# Nanobody mutations against a cupin barrel protein

The target was Cupin 2 conserved barrel domain-containing protein.

Target sequence: MKVYNIKEMIGGWYIGNFEPSVYKTETFEVSLKNHPKGEVWPKHYHKEATEINLIVKGEMNLNNISLKAGDIFIIDKMEVVDPDFLEDCLIVCVKVPSVLGDKYIVSR

Starting nanobody (numbered sequentially along the chain): QVQLQESGGGLVQAGGSLRLSCAASGSTFDKNSMGWYRQAPGKQREFVAISERGGINYAGSVKGRFTISRDNAKNTVYLQMNSLEPEDTAVYYCNVNEVLETYWGQGTQVTVSA

Computed backbone of the complex, before any changes:
Amino acid sequence: MKVYNIKEMIGGWYIGNFEPSVYKTETFEVSLKNHPKGEVWPKHYHKEATEINLIVKGEMNLNNISLKAGDIFIIDKMEVVDPDFLEDCLIVCVKVPSVLGDKYIVSR
Amino acid sequence: QVQLQESGGGLVQAGGSLRLSCAASGSTFDKNSMGWYRQAPGKQREFVAISERGGINYAGSVKGRFTISRDNAKNTVYLQMNSLEPEDTAVYYCNVNEVLETYWGQGTQVTVSA
């Protein structure tokens, strides 16, 4: 058995095609994300990856859909998302496959 | 325990510039996202800027005027504020967003006079 800590990981990314990683693979990537209330990211999409998210704590709106702790949502390739964090959110994020730089910003 | 100390605030005329600093101790600073937030009198704390491994982002109201940067050797994050407006008047807070906990500084006052 090998034991690691999330504090050793960059940006909460602990599995995927990068370093450091506790399991290096191109097949998928996994992170634990902490988003403080009001954190802003522009509208974006992914060309290569499907993104699968579990909300562990918190509440958010995504594309006018209310999501809360326990909800699992899937963002398909090319699907544009615009997250709005209504309170501090803790989210497990899985992307399939693990592709660096697969985030594209949408012009308004 | 993570400790954050902001500095560089002050009084400046509209159109002026300030550079804020936030020194961190007790965190793996280069492994975590860091950000700047601000709180104007009578308002809720609002997002200003974030820096993480995947990129940098700004609030729409400051984009093109403010620049976030890091010096990992000094465990310090900066906010360069140009073309300041009276609406930028607020207490500015930095944070370090570790995965399991967010740590906040005590804040530094920025006042922009007309």

All structures and outcomes described here were computed, and none was measured.

## 1. Gly54Glu/Asn57Val/Thr102Ile

Gly54Glu/Asn57Val/Thr102Ile was predicted to be advantageous and became the baseline. In CDR2, Glu54 formed a salt bridge with target Lys103, where glycine had made no stable contact. Val57 gave up asparagine's hydrogen bond to the target Val40 backbone but still lay against target Trp41 and Pro42. In CDR3, Ile102 replaced a hydrogen bond to target Asn34 with packing against that residue and Pro36, while binder Val99 gained a backbone hydrogen bond to the same asparagine. Any of the three mutations may have contributed.

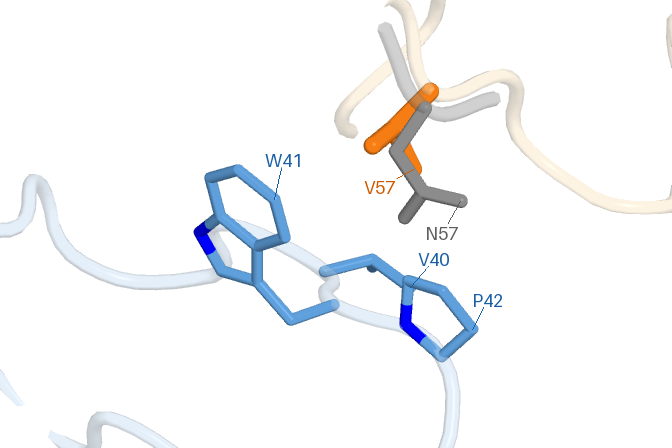
Asn57Val beside target Val40, Trp41 and Pro42, with the old side chain gray, the new one orange and target residues blue. In every panel, a dashed line is a polar contact in that particular model; the discussion ignores those that don't recur across predictions.

## 2. Arg53Ser/Val57Ala/Leu100Lys

The model rated Arg53Ser/Val57Ala/Leu100Lys far less likely to bind than the baseline. In CDR2, Ser53 only grazed target Ile10 and Trp13, which arginine had covered, and Ala57 kept target Trp41 but lost Pro42. In CDR3, Lys100 still met target Ile6, placing a charged residue beside a hydrocarbon side chain. Reduced nonpolar packing was a plausible cause.

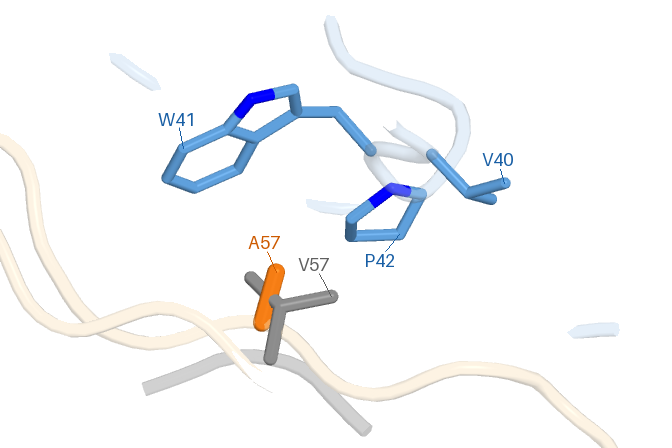
Val57Ala with target Val40, Trp41 and Pro42.

## 3. Asn97Tyr/Ile102Arg

Asn97Tyr/Ile102Arg was predicted to be highly damaging. In the baseline, Asn97 hydrogen-bonded to the backbone of target Asn34, and Ile102 rested on target Asn34 and Pro36. Two larger CDR3 side chains may have crowded this patch, but the variant could not be placed reliably enough to tell.

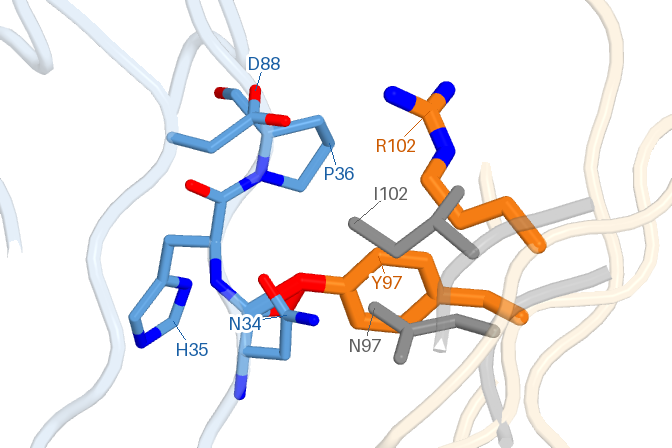
Ile102Arg and Asn97Tyr with target Asn34, His35, Pro36 and Asp88.

## 4. Arg53Ile/Ile102Thr

Arg53Ile/Ile102Thr came out behind in the prediction. Ile53 retained target Ile10 but, being shorter than arginine, no longer reached Trp13. Thr102 recovered its hydrogen bond to target Asn34 at the expense of packing, and the backbone bond from binder Val99 disappeared. Binder Glu52 also sat near target Glu39, a potentially repulsive pairing.

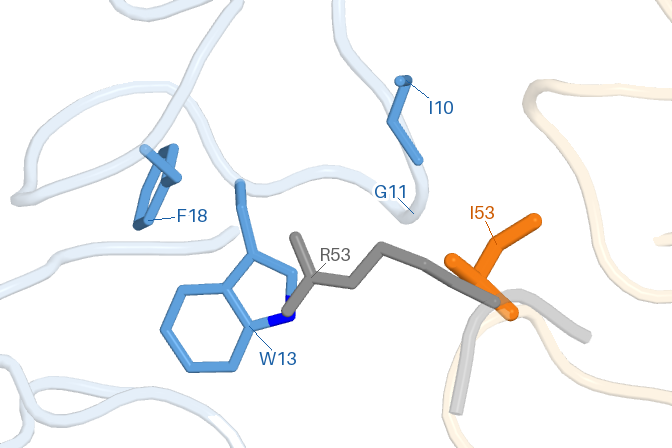
Arg53Ile with target Ile10, Gly11, Trp13 and Phe18.

## 5. Lys31Gln/Val99Phe/Leu100Gln

With Lys31Gln/Val99Phe/Leu100Gln, the nanobody was predicted to bind much more weakly. Lys31 in CDR1 had contacted target Glu8 and Ile10 and shared a backbone hydrogen bond with Gly11. Val99 and Leu100 had covered target Leu32 and Ile6, respectively. Extra bulk at 99 or polarity at 100 could have disturbed this hydrophobic pairing, although the new pose was too uncertain to interpret.

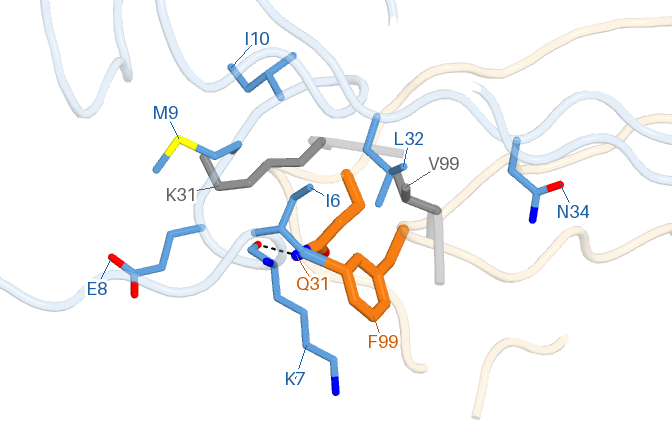
Lys31Gln and Val99Phe with target Ile6 through Ile10, Leu32 and Asn34.

## 6. Ile50Arg/Glu52Trp

The CDR2 pair Ile50Arg/Glu52Trp came out ahead in the prediction and was carried forward. Ile50 had hardly contacted target Glu39, whereas Arg50 formed a salt bridge with it and also lay against target Trp41. Trp52 met that same tryptophan, as glutamate had, but offered a broad aromatic surface and removed a negative charge from an acidic neighborhood. These gains apparently outweighed the loss of binder Lys31's backbone bond to target Gly11.

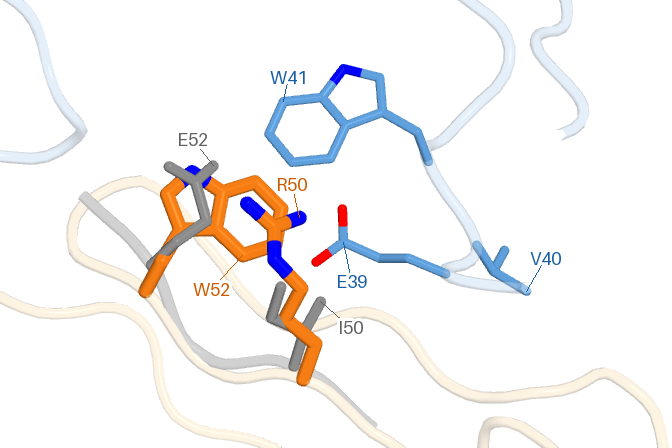
Ile50Arg and Glu52Trp with target Glu39, Val40 and Trp41.

## 7. Lys31Leu/Ile102Thr

Lys31Leu/Ile102Thr was predicted to be very harmful. Leu31 contacted target Glu8 and restored the Gly11 backbone bond, but lacked lysine's hydrogen bond to the Glu8 backbone and its contact with Ile10. Thr102 hydrogen-bonded to target Asn34 and still touched Pro36, yet binder Val99 again lost its backbone bond. Binder Asn97 gained hydrogen bonds, so the contacts did not readily explain the size of the decline.

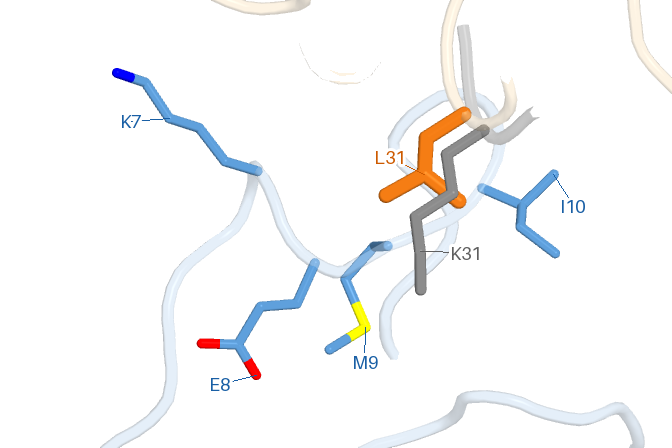
Lys31Leu with target Lys7, Glu8, Met9 and Ile10.

## 8. Arg53Lys/Glu98His/Leu100Glu

Arg53Lys/Glu98His/Leu100Glu fell far behind the baseline in the prediction. Arg53 had rested on target Ile10 and Leu100 on target Ile6, while Glu98 only brushed target Lys7. No dependable pose emerged. Lysine preserved the charge at 53, so a carboxylate beside target Ile6 was the more obvious chemical mismatch, though this remained an inference.

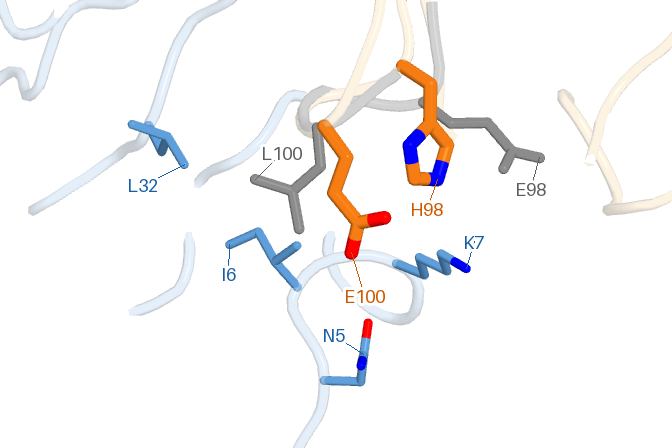
Leu100Glu and Glu98His with target Asn5, Ile6, Lys7 and Leu32.

## 9. Phe29Val/Ser33Asp/Arg50Ile

By the model, Phe29Val/Ser33Asp/Arg50Ile was more likely to bind, and it became the baseline. In CDR1, Asp33 formed a salt bridge with target Lys33, where serine had lacked a stable partner; position 29 made no lasting contact with either side chain. Returning to Ile50 gave up the salt bridge to target Glu39, which was evidently dispensable here.

Binder Lys31 regained its backbone bond to target Gly11, Trp52 reached target Lys103, and Arg53 again covered target Trp13. The new charge pair may have helped to seat both loops.

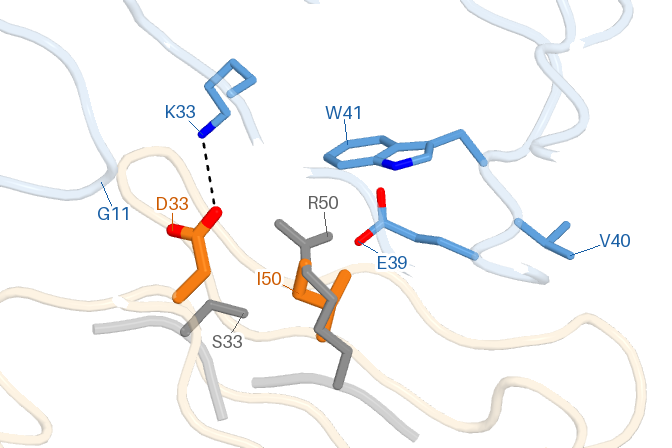
Arg50Ile and Ser33Asp with target Gly11, Lys33, Glu39, Val40 and Trp41.

## 10. Trp52Ser/Asn95Tyr

Trp52Ser/Asn95Tyr was predicted to be tolerated, with essentially no change, and the baseline was retained. Ser52 lost nearly all of tryptophan's packing on target Trp41 and Lys103, and binder Arg53 lost a salt bridge to target Glu29. However, Tyr95 in CDR3 settled against target Pro36, which asparagine had only skimmed. Binder Tyr37 also gained hydrogen bonds to the backbone of target Pro36, Lys37 and Glu39. Gains and losses may have canceled.

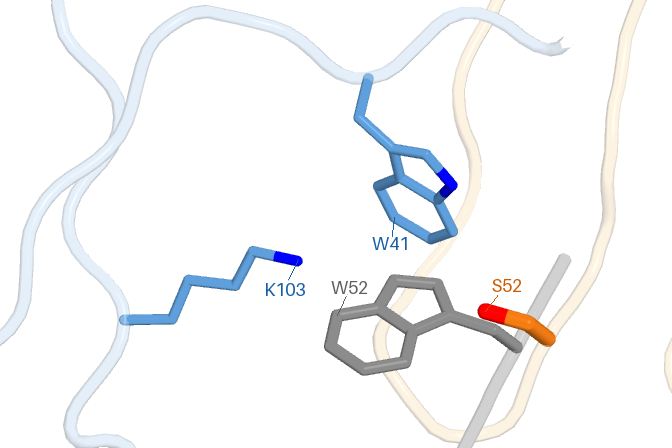
Trp52Ser with target Trp41 and Lys103.

## 11. Ile50Lys/Asn97Lys/Glu98Thr

The model predicted much weaker binding for Ile50Lys/Asn97Lys/Glu98Thr. Both lysines formed new salt bridges with target Glu39, and Lys97 kept the hydrogen bond to the target Asn34 backbone. Thr98, like glutamate, remained peripheral. However, binder Asp33 lost target Lys33 and lay near Glu39, while binder Arg53 approached target Lys33, creating two like-charge pairs. Binder Lys31 also lost its backbone bond. The new salt bridges seemed to come at the cost of the established fit.

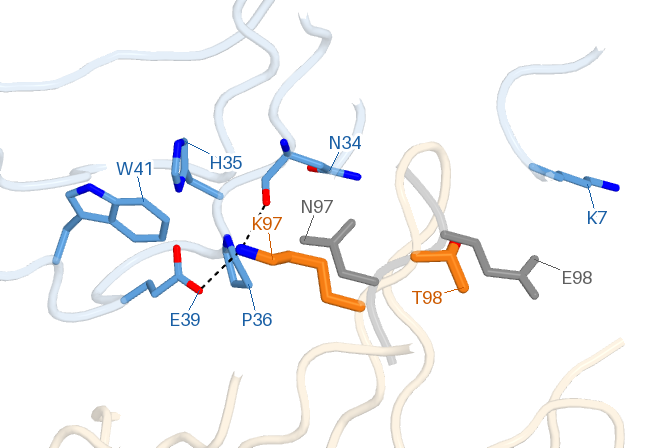
Asn97Lys and Glu98Thr with target Lys7, Asn34, His35, Pro36, Glu39 and Trp41.

## 12. Asp33Gly/Trp52Phe

Asp33Gly/Trp52Phe was predicted to be harmful. Glycine removed the salt bridge to target Lys33, and the smaller Phe52 kept target Trp41 but not Lys103. Binder Lys31 lost its bond to target Gly11, and Arg53 lost target Trp13 and Glu29. Because step 10 had tolerated a greater truncation at 52, Asp33Gly was the likelier cause, although Tyr95 complicated that comparison.

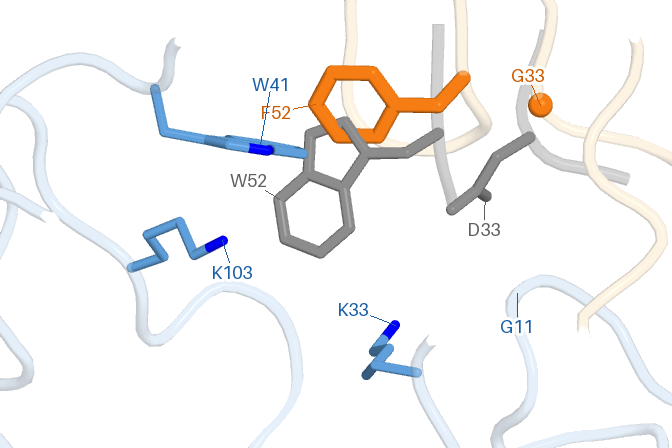
Trp52Phe and Asp33Gly with target Gly11, Lys33, Trp41 and Lys103.

## 13. Asn97Tyr/Glu98Tyr/Leu100Asn

The CDR3 variant Asn97Tyr/Glu98Tyr/Leu100Asn was far less likely to bind, by the model. Tyr97 contacted target Pro36 and hydrogen-bonded to Glu39, replacing asparagine's bond to the target Asn34 backbone. Tyr98 made little contact, and Asn100 left target Ile6, which leucine had covered. Binder Arg53 also lost target Ile10. The loop appeared to have given up both a polar and a hydrophobic anchor.

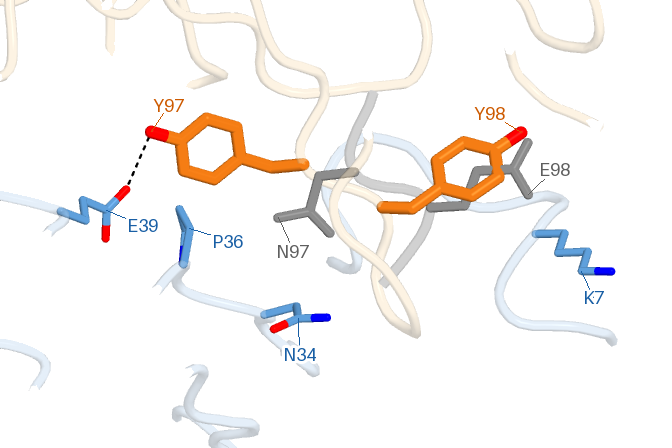
Asn97Tyr and Glu98Tyr with target Lys7, Asn34, Pro36 and Glu39.

## 14. Lys31Tyr/Arg53Met

Lys31Tyr/Arg53Met was predicted to weaken binding. Tyr31 only grazed target Ile10 and Gly11, without lysine's backbone bond. Arg53 had spanned target Ile10, Trp13 and Phe18 and paired with Glu29, whereas methionine kept only Ile10. A flexible hydrophobic chain thus seemed to replace just part of arginine's role. Binder Asp33 also lost its salt bridge.

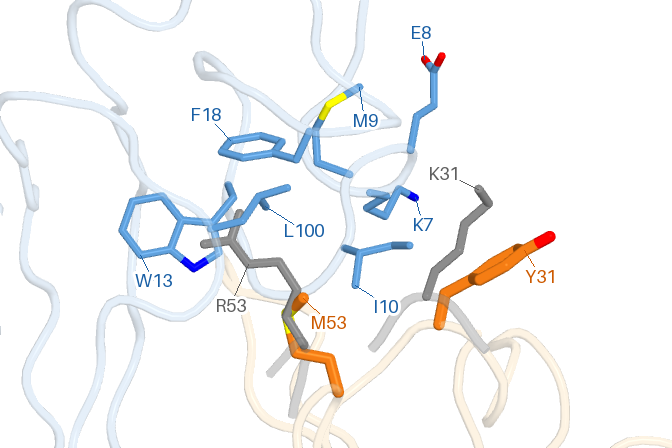
Arg53Met and Lys31Tyr with target Lys7 through Ile10, Trp13, Phe18 and Leu100.

## 15. Asn97Ser/Leu100Arg/Ile102Ser

In the prediction, Asn97Ser/Leu100Arg/Ile102Ser was severely damaging. The shorter Ser97 lost the hydrogen bond to the target Asn34 backbone, and Arg100 did not maintain leucine's contact with target Ile6. Ser102 touched target Pro36 and hydrogen-bonded to Asn34, but binder Val99 lost its backbone bond, as it had with Thr102. A hydroxyl at 102 may compete with that bond or shift the loop.

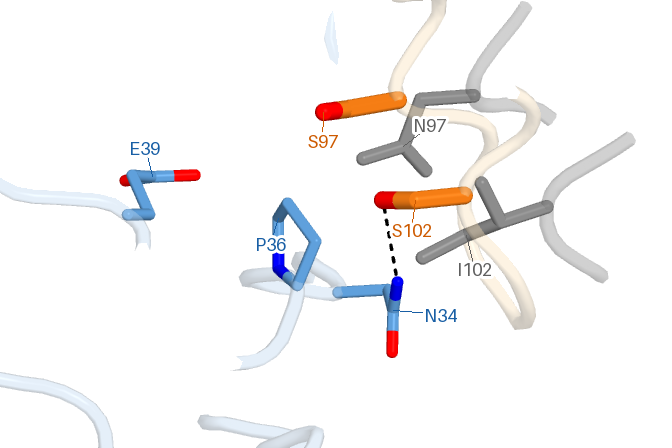
Ile102Ser and Asn97Ser with target Asn34, Pro36 and Glu39.

## 16. Lys31Phe/Arg53Leu/Asn97Ile

Lys31Phe/Arg53Leu/Asn97Ile came out behind the baseline in the prediction. Phe31 lost the Gly11 bond and had no stable target contact, and Leu53 retained only target Ile10 among arginine's partners. Ile97 lay against target Asn34 and Pro36, but its side chain could not hydrogen-bond. Binder Asp33 lost its salt bridge as well. Added hydrophobicity apparently did not make up for these polar interactions.

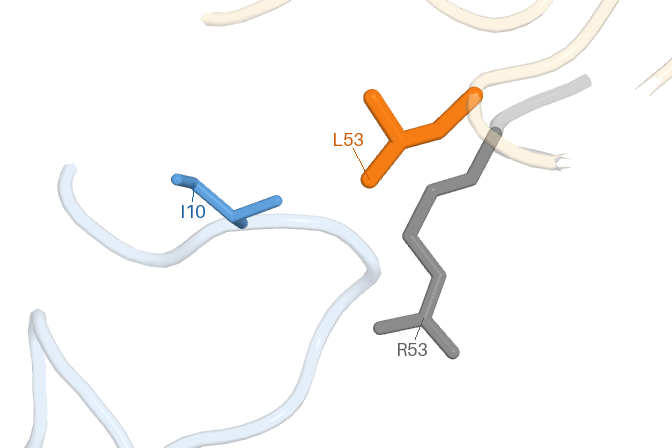
Arg53Leu with target Ile10, with the old binder laid onto the new pose.

## Best design and target preferences

The step 9 design was the best overall, with a confidently modeled interface, and was predicted to be far more likely to bind than the starting nanobody. It carried Phe29Val/Ser33Asp/Glu52Trp/Gly54Glu/Asn57Val/Thr102Ile.

Best design: QVQLQESGGGLVQAGGSLRLSCAASGSTVDKNDMGWYRQAPGKQREFVAISWREGIVYAGSVKGRFTISRDNAKNTVYLQMNSLEPEDTAVYYCNVNEVLEIYWGQGTQVTVSA

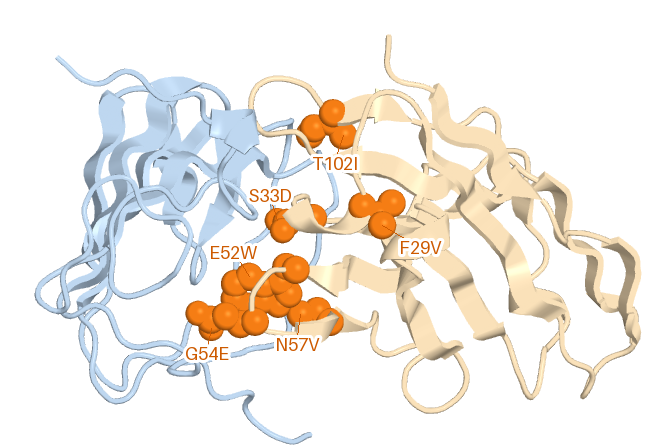
The whole final complex, with the target pale blue, the binder pale orange and side chains that differ from the start as orange spheres.

Since every step combined mutations, preferences at single positions remain inferences. In CDR3, the predictions favored Asn97 for bonding to the backbone of target Asn34, with aliphatic residues nearby: Val99 against target Ile6 and Leu32, Leu100 against the helical Ile6, and Ile102 against Asn34 and Pro36.

In CDR1, they favored Lys31 beside target Gly11 and an acidic residue at 33 opposite target Lys33. In CDR2, they favored the length and charge of Arg53, which bridged target Ile10, Trp13, Phe18 and Glu29. Trp52, Val57 and framework Phe47 covered the target loop from Glu39 to Pro42, although Trp52 was replaceable alongside Tyr95. The value of binder Glu54 was less clear, since it ended up near target Glu29 without its earlier salt bridge.

The predictions argued against polar or charged residues at binder positions 100 and 102, and against replacing Lys31, Arg53 or Asn97. They also disfavored adding salt bridges to target Glu39 at the expense of the pairing between binder Asp33 and target Lys33.